Substitutions in a minibinder against YceD

The target was the large ribosomal RNA subunit accumulation protein YceD, from Betaproteobacteria.

Target sequence: MIAFAPFMSQKLRQDLAGTVIDSLEFARDAGRISGSIPVAALARLGDMLANDSGVLDYGIRGERDHQGASYLVVEADGEVMLRCQRCLHEMAVPLHVAARLRLVAPGAPWPEDDLEDDSADAIEADKALALLPLVEDEVLLALPLAPRHEHCEPPAPLRDEQEPSPFAALAKLKKQ

Starting minibinder: QPPLPVRRPRASKILKFEPAKDPNYFDVSLLVRGKRRDFKVPREDVEAVRTGGVILIQIRFKGRVYRFLYDEKKNQ

This is the structural model for those sequences.
């Protein structure tokens, strides 16, 4: 008989979309939350997805290092359907997110930040940190920006479509 | 699969993103953790994608890859 491993928690958490934590308390207590979320629930991915099928397995855990600094570790694993930038057909893209985020207490000085240094990413600690936007941010930051099949051909030539350039959108952000 | 970005500043605000005087470069200024950071990067070292009301920006700078996320709806 193959024994199935027990699930890591006695009961699945409710909807990630409604889950809020005190981030420093969560890290101090070595908290752990895990589950599955449909890709369709990650609304900010919408324009990159060829379709919103699929499910991601996620995990969020708190930890502290030897020096007492607090962290959140965010993981997400699964597959998303993106649009190949060469042939324009759907492509399945494996997604393996693993991010370690240092928590900085409100009002505390940020760690020395040198963009040329390999310092860990950091976020401000929040007594009411919403977990869905956190997971969504890490997924967005992990996506390939120009996904392409290893072997495919461009489609037959077509007229250019008129889509706004991301750079044009950014140009509107001058001195706001 | 490309390596994970080394830096992902949260709460950044895009202060400037425009061609430099040399049109082969962009001038990029970001607010990162309350500090202004300025980059002058070749055009080929900048990628950006707009999705769901956010802009993902990737910059290759001094041998590293930086990714930034700007949420247009939250002005961040």

Every structure and every effect on binding described here was computed, not measured.

Step 1 combined Arg8Asn in binder strand 1 with Thr51Gln in strand 4. Arg8 had formed salt bridges with target Asp121 and Glu138, while Thr51 lay against target Met48 and hydrogen-bonded to the backbone of Arg44 and Asp47. The variant's predicted grip was looser than before, so the starting design remained the parent, the best design so far. Asn8 lost both salt bridges, and Gln51 bonded to target Leu45 in place of Asp47. Either the lost charge or the longer side chain could have been responsible.

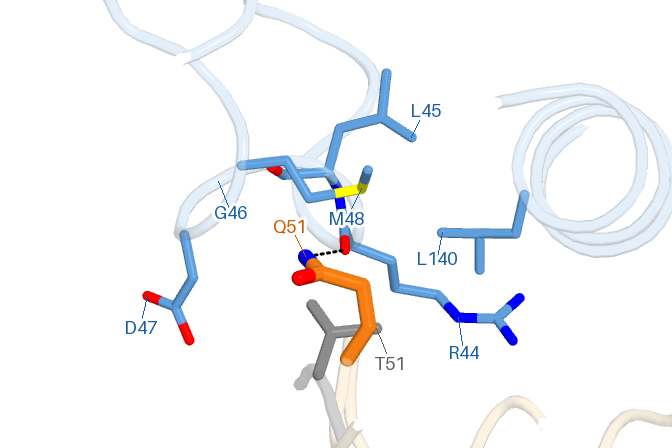
Thr51Gln, with the old side chain in gray, the new one in orange, and target residues including Arg44, Leu45, Asp47 and Met48 in blue. Here and below, any dashes link polar atoms that lie close in one sampled model; only those that persist from model to model count as bonds in the text.

Step 2 made Val6Tyr in strand 1 and Arg50Tyr in strand 4. Val6 had no steady partner, and Arg50 only grazed target Asp47, Pro164, Pro166 and Ala169. With these substitutions, computed affinity held steady, and the parent was kept. Tyr6 gained a hydrogen bond to the backbone of target Leu141, and Tyr50 just brushed Asp47. Binder Lys62 and Arg64 lost salt bridges, which may have offset the gain.

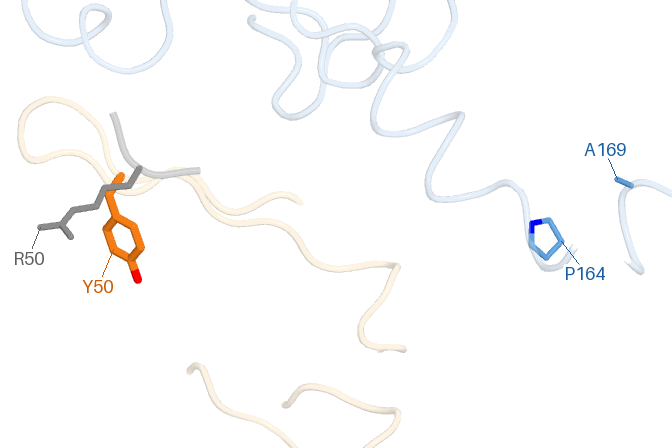
Arg50Tyr, shown with target Pro164 and Ala169.

Step 3 paired Leu56Tyr in strand 5 with Leu69Trp in strand 6. Both leucines had rested on target Leu140 and Leu141, with Leu56 also reaching Leu145 and Leu69 reaching Asp137. Applied to the parent, the pair was predicted to disfavor binding strongly and was dropped. The variant could not be placed reliably on the target, so its contacts were unknown. Two large aromatic rings may have overfilled a patch that suited leucine.

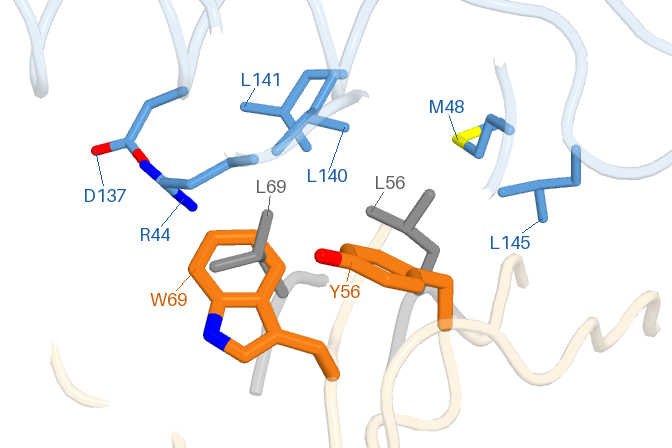
Leu56Tyr and Leu69Trp, with target Asp137, Leu140, Leu141 and Leu145.

Step 4 introduced Arg10Lys in strand 1 and Val49Ser in strand 4. Arg10 had touched target Ile123 and paired with Asp137, and Val49 sat against target Met48 and Leu145. The modelled grip was far looser, and neither substitution was kept. No dependable bound arrangement emerged. Serine probably suited the nonpolar surface poorly, though lysine's shorter reach could also have mattered.

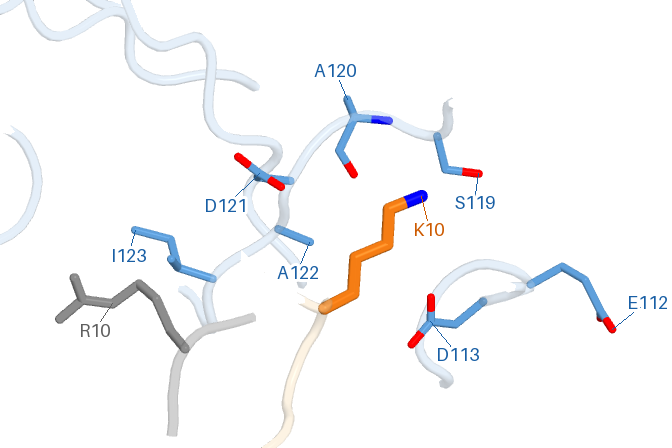
Arg10Lys, with the variant laid onto the earlier design's pose near target Asp121, Ala122 and Ile123.

Step 5 made Glu47Val in strand 4 and Arg67Lys in strand 6. Glu47 had scarcely reached target Leu145. Arg67 lay on target Leu141 and Leu145 and hydrogen-bonded to the backbone of Leu141 and Leu143. Through these substitutions predicted affinity rose sharply, and the variant became the parent. Val47 settled against Leu145, while Lys67 left that leucine but kept the backbone bonds. Replacing a carboxylate with a nonpolar group beside a leucine was a plausible benefit, but neither change was tested alone.

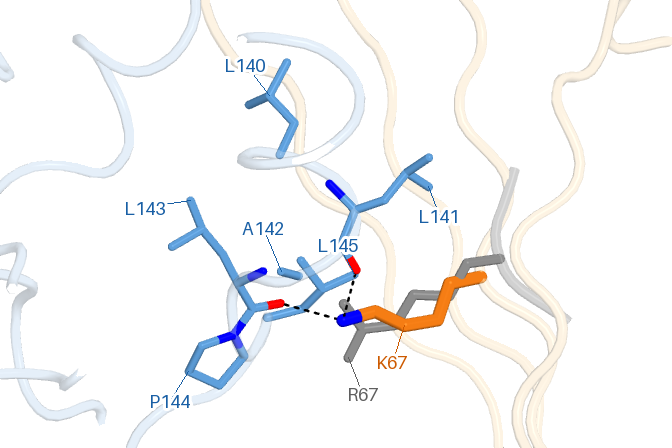
Arg67Lys, with the target stretch from Leu140 to Leu145.

Step 6 tested Arg64Lys in strand 6. Arg64 had leaned on target Glu116, bonded to its backbone and formed a salt bridge with Asp118. The substitution was computed to be binding-neutral and was not adopted. Lys64 kept the Glu116 contacts but lost the salt bridge, suggesting that this ion pair contributed little.

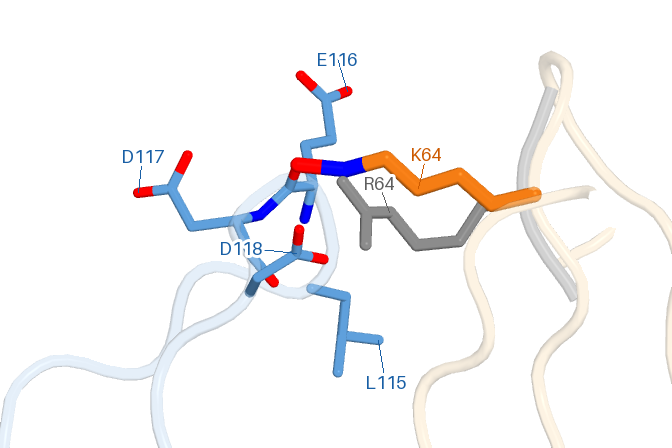
Arg64Lys, with target Leu115, Glu116, Asp117 and Asp118.

Step 7 combined Arg8Trp in strand 1 with Arg33Val in a loop. In this parent, Arg8 touched target Leu141, and Arg33 lay against target Trp110 and paired with Asp113. The predicted grip loosened, and the parent stood. Trp8 moved to target Pro111, Asp113 and Ala122, while Val33 kept Trp110 but lost the salt bridge. Removing two positive charges near an acidic loop likely outweighed the new packing.

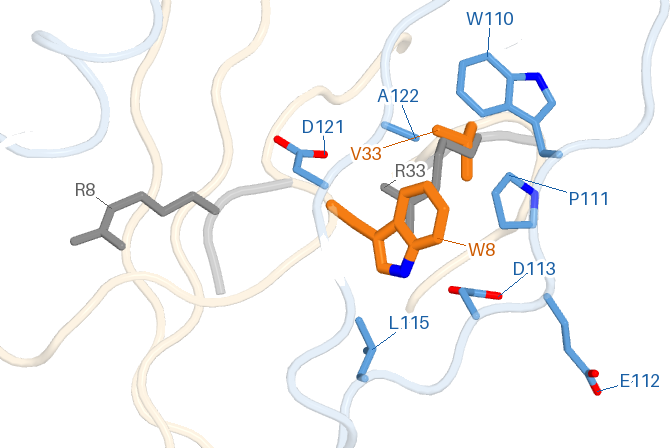
Arg8Trp and Arg33Val, with the old binder laid onto the new pose near target Trp110, Pro111, Asp113 and Ala122.

Step 8 made Thr51Arg in strand 4 and Phe68Met in strand 6. Thr51 had hydrogen-bonded to the target's helical backbone at Arg44, Leu45 and Asp47, and Phe68 rested on target Leu115. So modified, the binder fell steeply in computed affinity and was set aside. Arg51 still touched target Met48 but traded those bonds for contact with Leu140 and a bond to the Pro144 backbone. Met68 only skimmed target Leu141. The lost helix bonds and the lost aromatic contact were both possible causes.

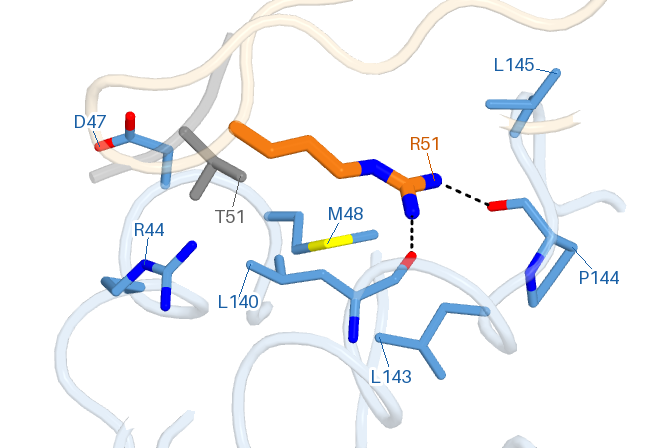
Thr51Arg, with target Arg44, Asp47, Met48, Leu140 and Pro144.

Step 9 paired Thr51Trp with Ile57Val in strand 5. Thr51 held the same target helix, whereas Ile57 had only glancing contact with target Leu145. In the model the pair strongly disfavored binding, and it was discarded. Trp51 lay against target Met48, Leu143 and Leu145 without threonine's hydrogen bonds, and Val57 had no steady partner. Binder Lys67 also lost its bond to Leu143, so the bulky ring may have disturbed neighboring contacts.

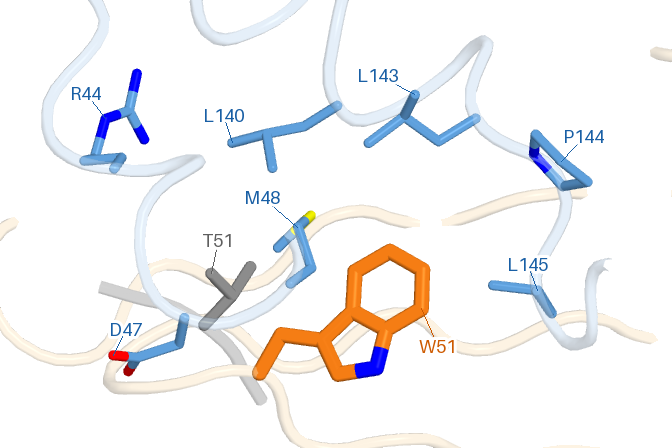
Thr51Trp, with target Met48, Leu143 and Leu145.

Step 10 introduced Phe26Met in strand 2 and Glu44Arg in a binder loop. Neither old residue touched the target consistently in this parent. The variant's predicted grip was tighter than before, and both substitutions were carried forward. The new residues made no steady contact either, so contacts did not explain the gain. A more positive binder might have suited the acidic target at long range.

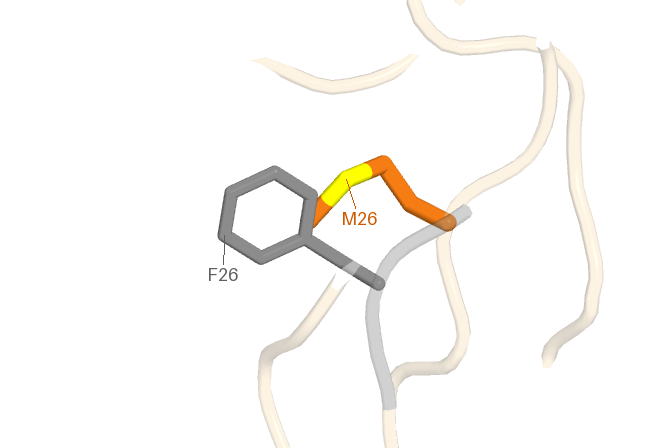
Phe26Met, with no target residue close enough to be drawn.

Step 11 made Leu56Ile and Gln58Tyr, both in strand 5. Leu56 had spanned target Leu140 and Leu145, and Gln58 lay along Leu145. With these changes modelled affinity fell sharply, and the parent was retained. Ile56 reached only Leu140, while Tyr58 stayed on Leu145, and binder Arg7 lost its salt bridges to the acidic loop. Altered shapes over the leucines may have shifted how the binder sat.

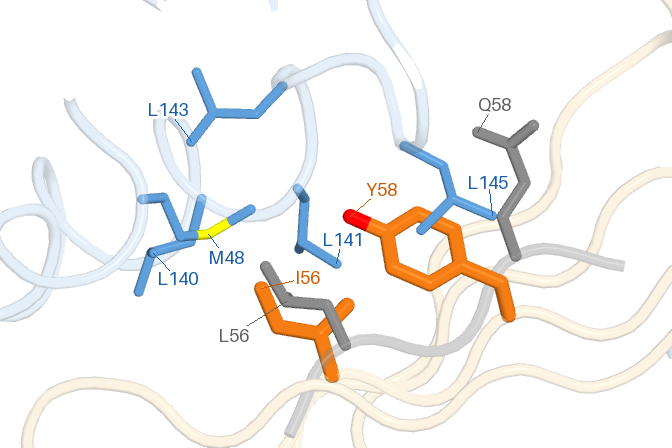
Leu56Ile and Gln58Tyr, with target Met48, Leu140, Leu141 and Leu145.

Step 12 tested Leu56Phe alone, again replacing the contact with target Leu140 and Leu145. Applied to the parent, it was predicted to disfavor binding heavily and was rejected. Phe56 touched both leucines and added Leu141, but binder Leu69 lost target Leu140, and Thr51 lost its bond to target Asp47. The ring appeared to displace its neighbors, suggesting that fit mattered more here than nonpolar area.

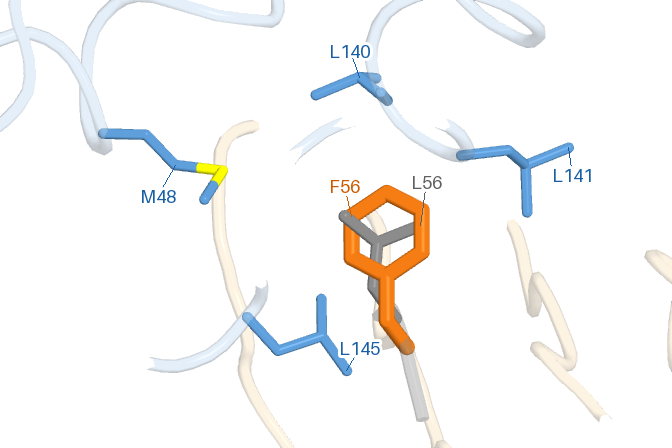
Leu56Phe, with target Met48, Leu140, Leu141 and Leu145.

Step 13 made Gln58Thr, changing another strand 5 residue that rested on target Leu145. The computed grip was much looser, and glutamine stayed. Thr58 hardly reached Leu145, and farther away binder Arg7 lost a salt bridge to target Asp117 and Arg8 a backbone bond to Asp121. The short, branched side chain probably could not cover the leucine as glutamine had.

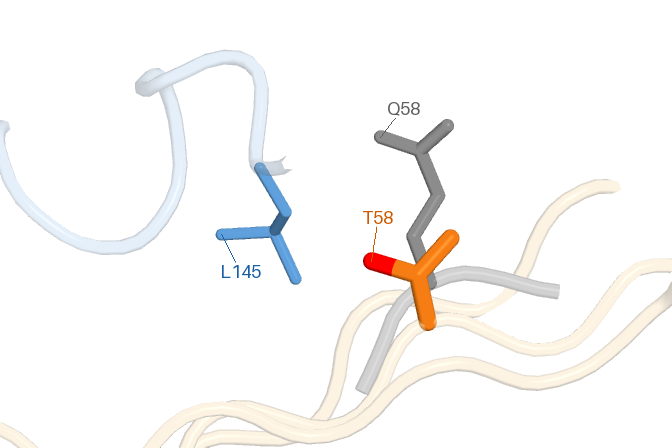
Gln58Thr, with target Leu145.

Step 14 combined Arg7Val in strand 1 with Ile57Leu in strand 5. Arg7 had paired with target Asp113, Asp117 and Asp121, bonded to that loop's backbone and touched Leu115. Ile57 only brushed target Leu145. Through this pair predicted affinity fell, leaving the parent unchanged. Val7 kept just the Leu115 contact, and Leu57 remained marginal. Loss of the polar network was the likelier cause, perhaps softened by new salt bridges from binder Arg8 and Arg33.

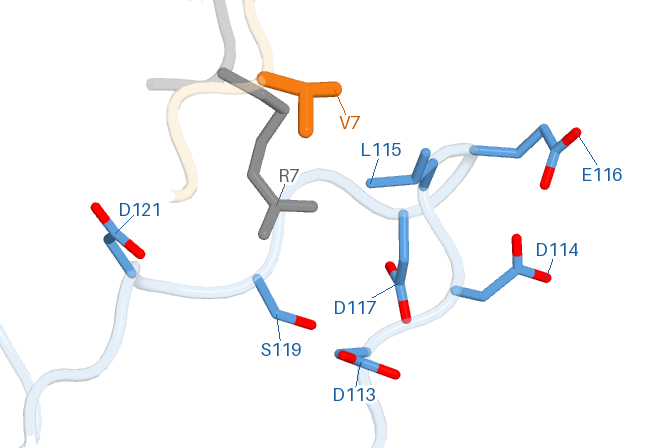
Arg7Val, with target Asp113, Leu115, Asp117 and Asp121.

Step 15 tested Thr51Ser in strand 4. Here Thr51 bonded to the backbone of target Arg44 and Asp47 and sat against Asp47 and Met48. The substitution was binding-neutral in the model and was not taken up. Ser51 preserved those contacts and added a bond to the backbone of target Leu45. A small side chain with a hydroxyl seemed sufficient, with or without threonine's methyl group.

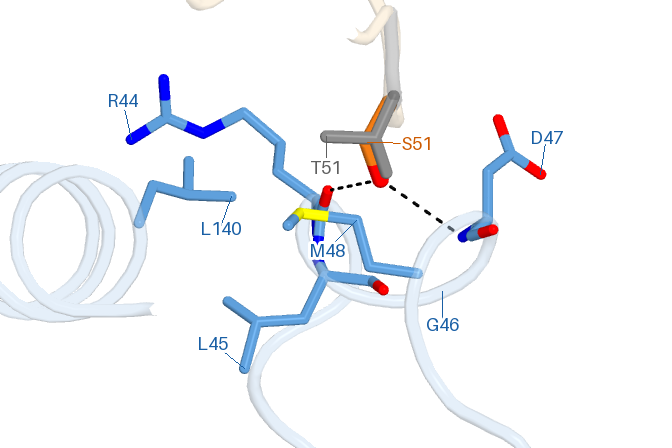
Thr51Ser, with target Arg44, Leu45, Asp47 and Met48.

Step 16 paired Val49Phe in strand 4 with Leu56Ile in strand 5. Val49 had touched target Met48 and Leu145, and Leu56 target Leu140 and Leu145. The variant's expected grip was looser, and it was dropped. Phe49 lay on target Asp47 and Met48, away from Leu145, while Ile56 kept only Leu145. As in step 11, isoleucine failed to span both leucines, although the larger residue at position 49 may have shared the blame.

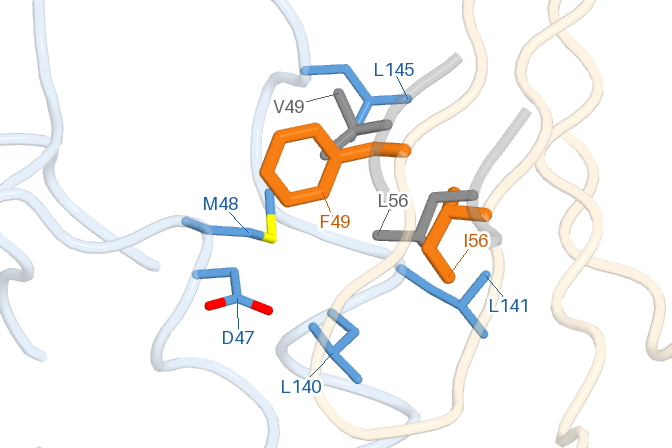
Val49Phe and Leu56Ile, with target Asp47, Met48, Leu140 and Leu145.

Step 17 made Arg10Lys in strand 1 and Arg64Ala in strand 6. Arg10 had touched target Ile123 and bridged Asp137 and Glu138, while Arg64 lay on target Glu116 and bonded to its backbone. With both replaced, computed affinity fell steeply, and the parent remained. Lys10 engaged only Asp137, and Ala64 made no steady contact. Lysine probably could not span two carboxylates as arginine's broad head had, but this cost could not be separated from that of shortening residue 64.

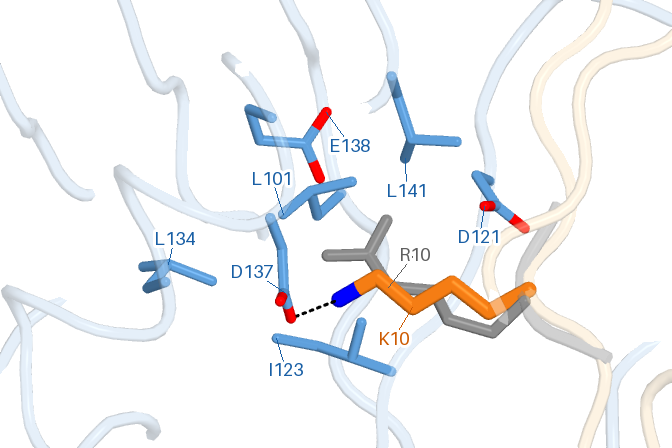
Arg10Lys, with target Ile123, Asp137 and Glu138.

Step 18 tested Pro9His in strand 1, where proline had rested on target Leu115. Applied to the parent, it was predicted to favor binding and was kept. His9 stayed on Leu115, and neighboring Arg10 gained a backbone hydrogen bond and a salt bridge to target Asp121. Binder Arg7 gave up several contacts, including its salt bridge to target Asp113, and bonded to the Glu116 backbone. Removing proline's backbone constraint may have let the strand settle better against the loop.

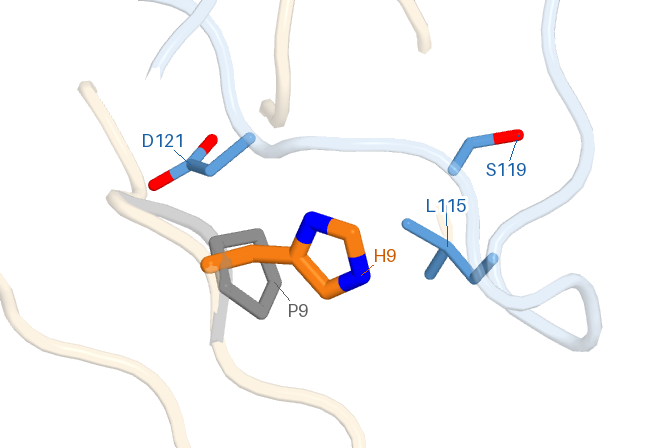
Pro9His, with target Leu115, Ser119 and Asp121.

The best design overall carried Pro9His, Phe26Met, Glu44Arg, Glu47Val and Arg67Lys. It was predicted to bind far better than the start, with a confidently modelled interface.

Final sequence: QPPLPVRRHRASKILKFEPAKDPNYMDVSLLVRGKRRDFKVPRRDVVAVRTGGVILIQIRFKGRVYKFLYDEKKNQ

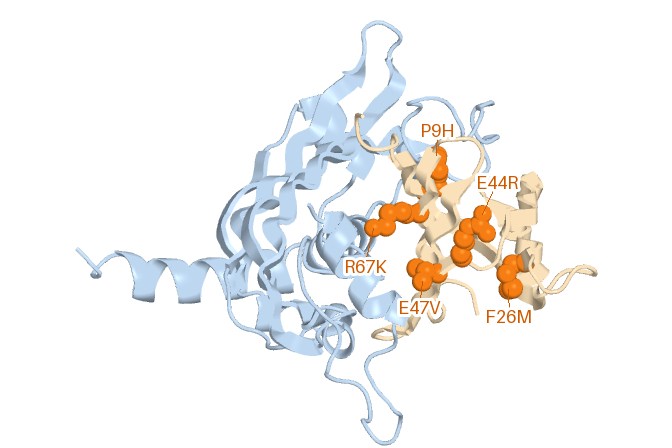
The whole final complex, with the target in pale blue, the binder in pale orange and the side chains that differ from the start as orange spheres.

The predictions favored a close fit of moderately sized side chains over target Met48, Leu140, Leu141 and Leu145, supplied by binder Val47, Val49, Leu56, Gln58 and Leu69, with Lys67 bonding to the adjacent backbone. The evidence was clearest for Leu56 and Gln58, where single substitutions were very costly. At binder position 51, threonine or serine suited the backbone of the target helix.

Toward the target's acidic loop and its Asp137 and Glu138, the predictions favored long, positive side chains: arginine at binder positions 7, 8, 10 and 33, and arginine or lysine at 64. Histidine was preferred to proline at position 9, where it joined binder Tyr66 and Phe68 around target Leu115. The changes to avoid, mostly inferred from paired substitutions, were aromatic bulk at 49, 56, 58 or 69, serine at 49, isoleucine at 56, threonine at 58, long side chains at 51, and loss of the positive charges facing the target's acidic surface.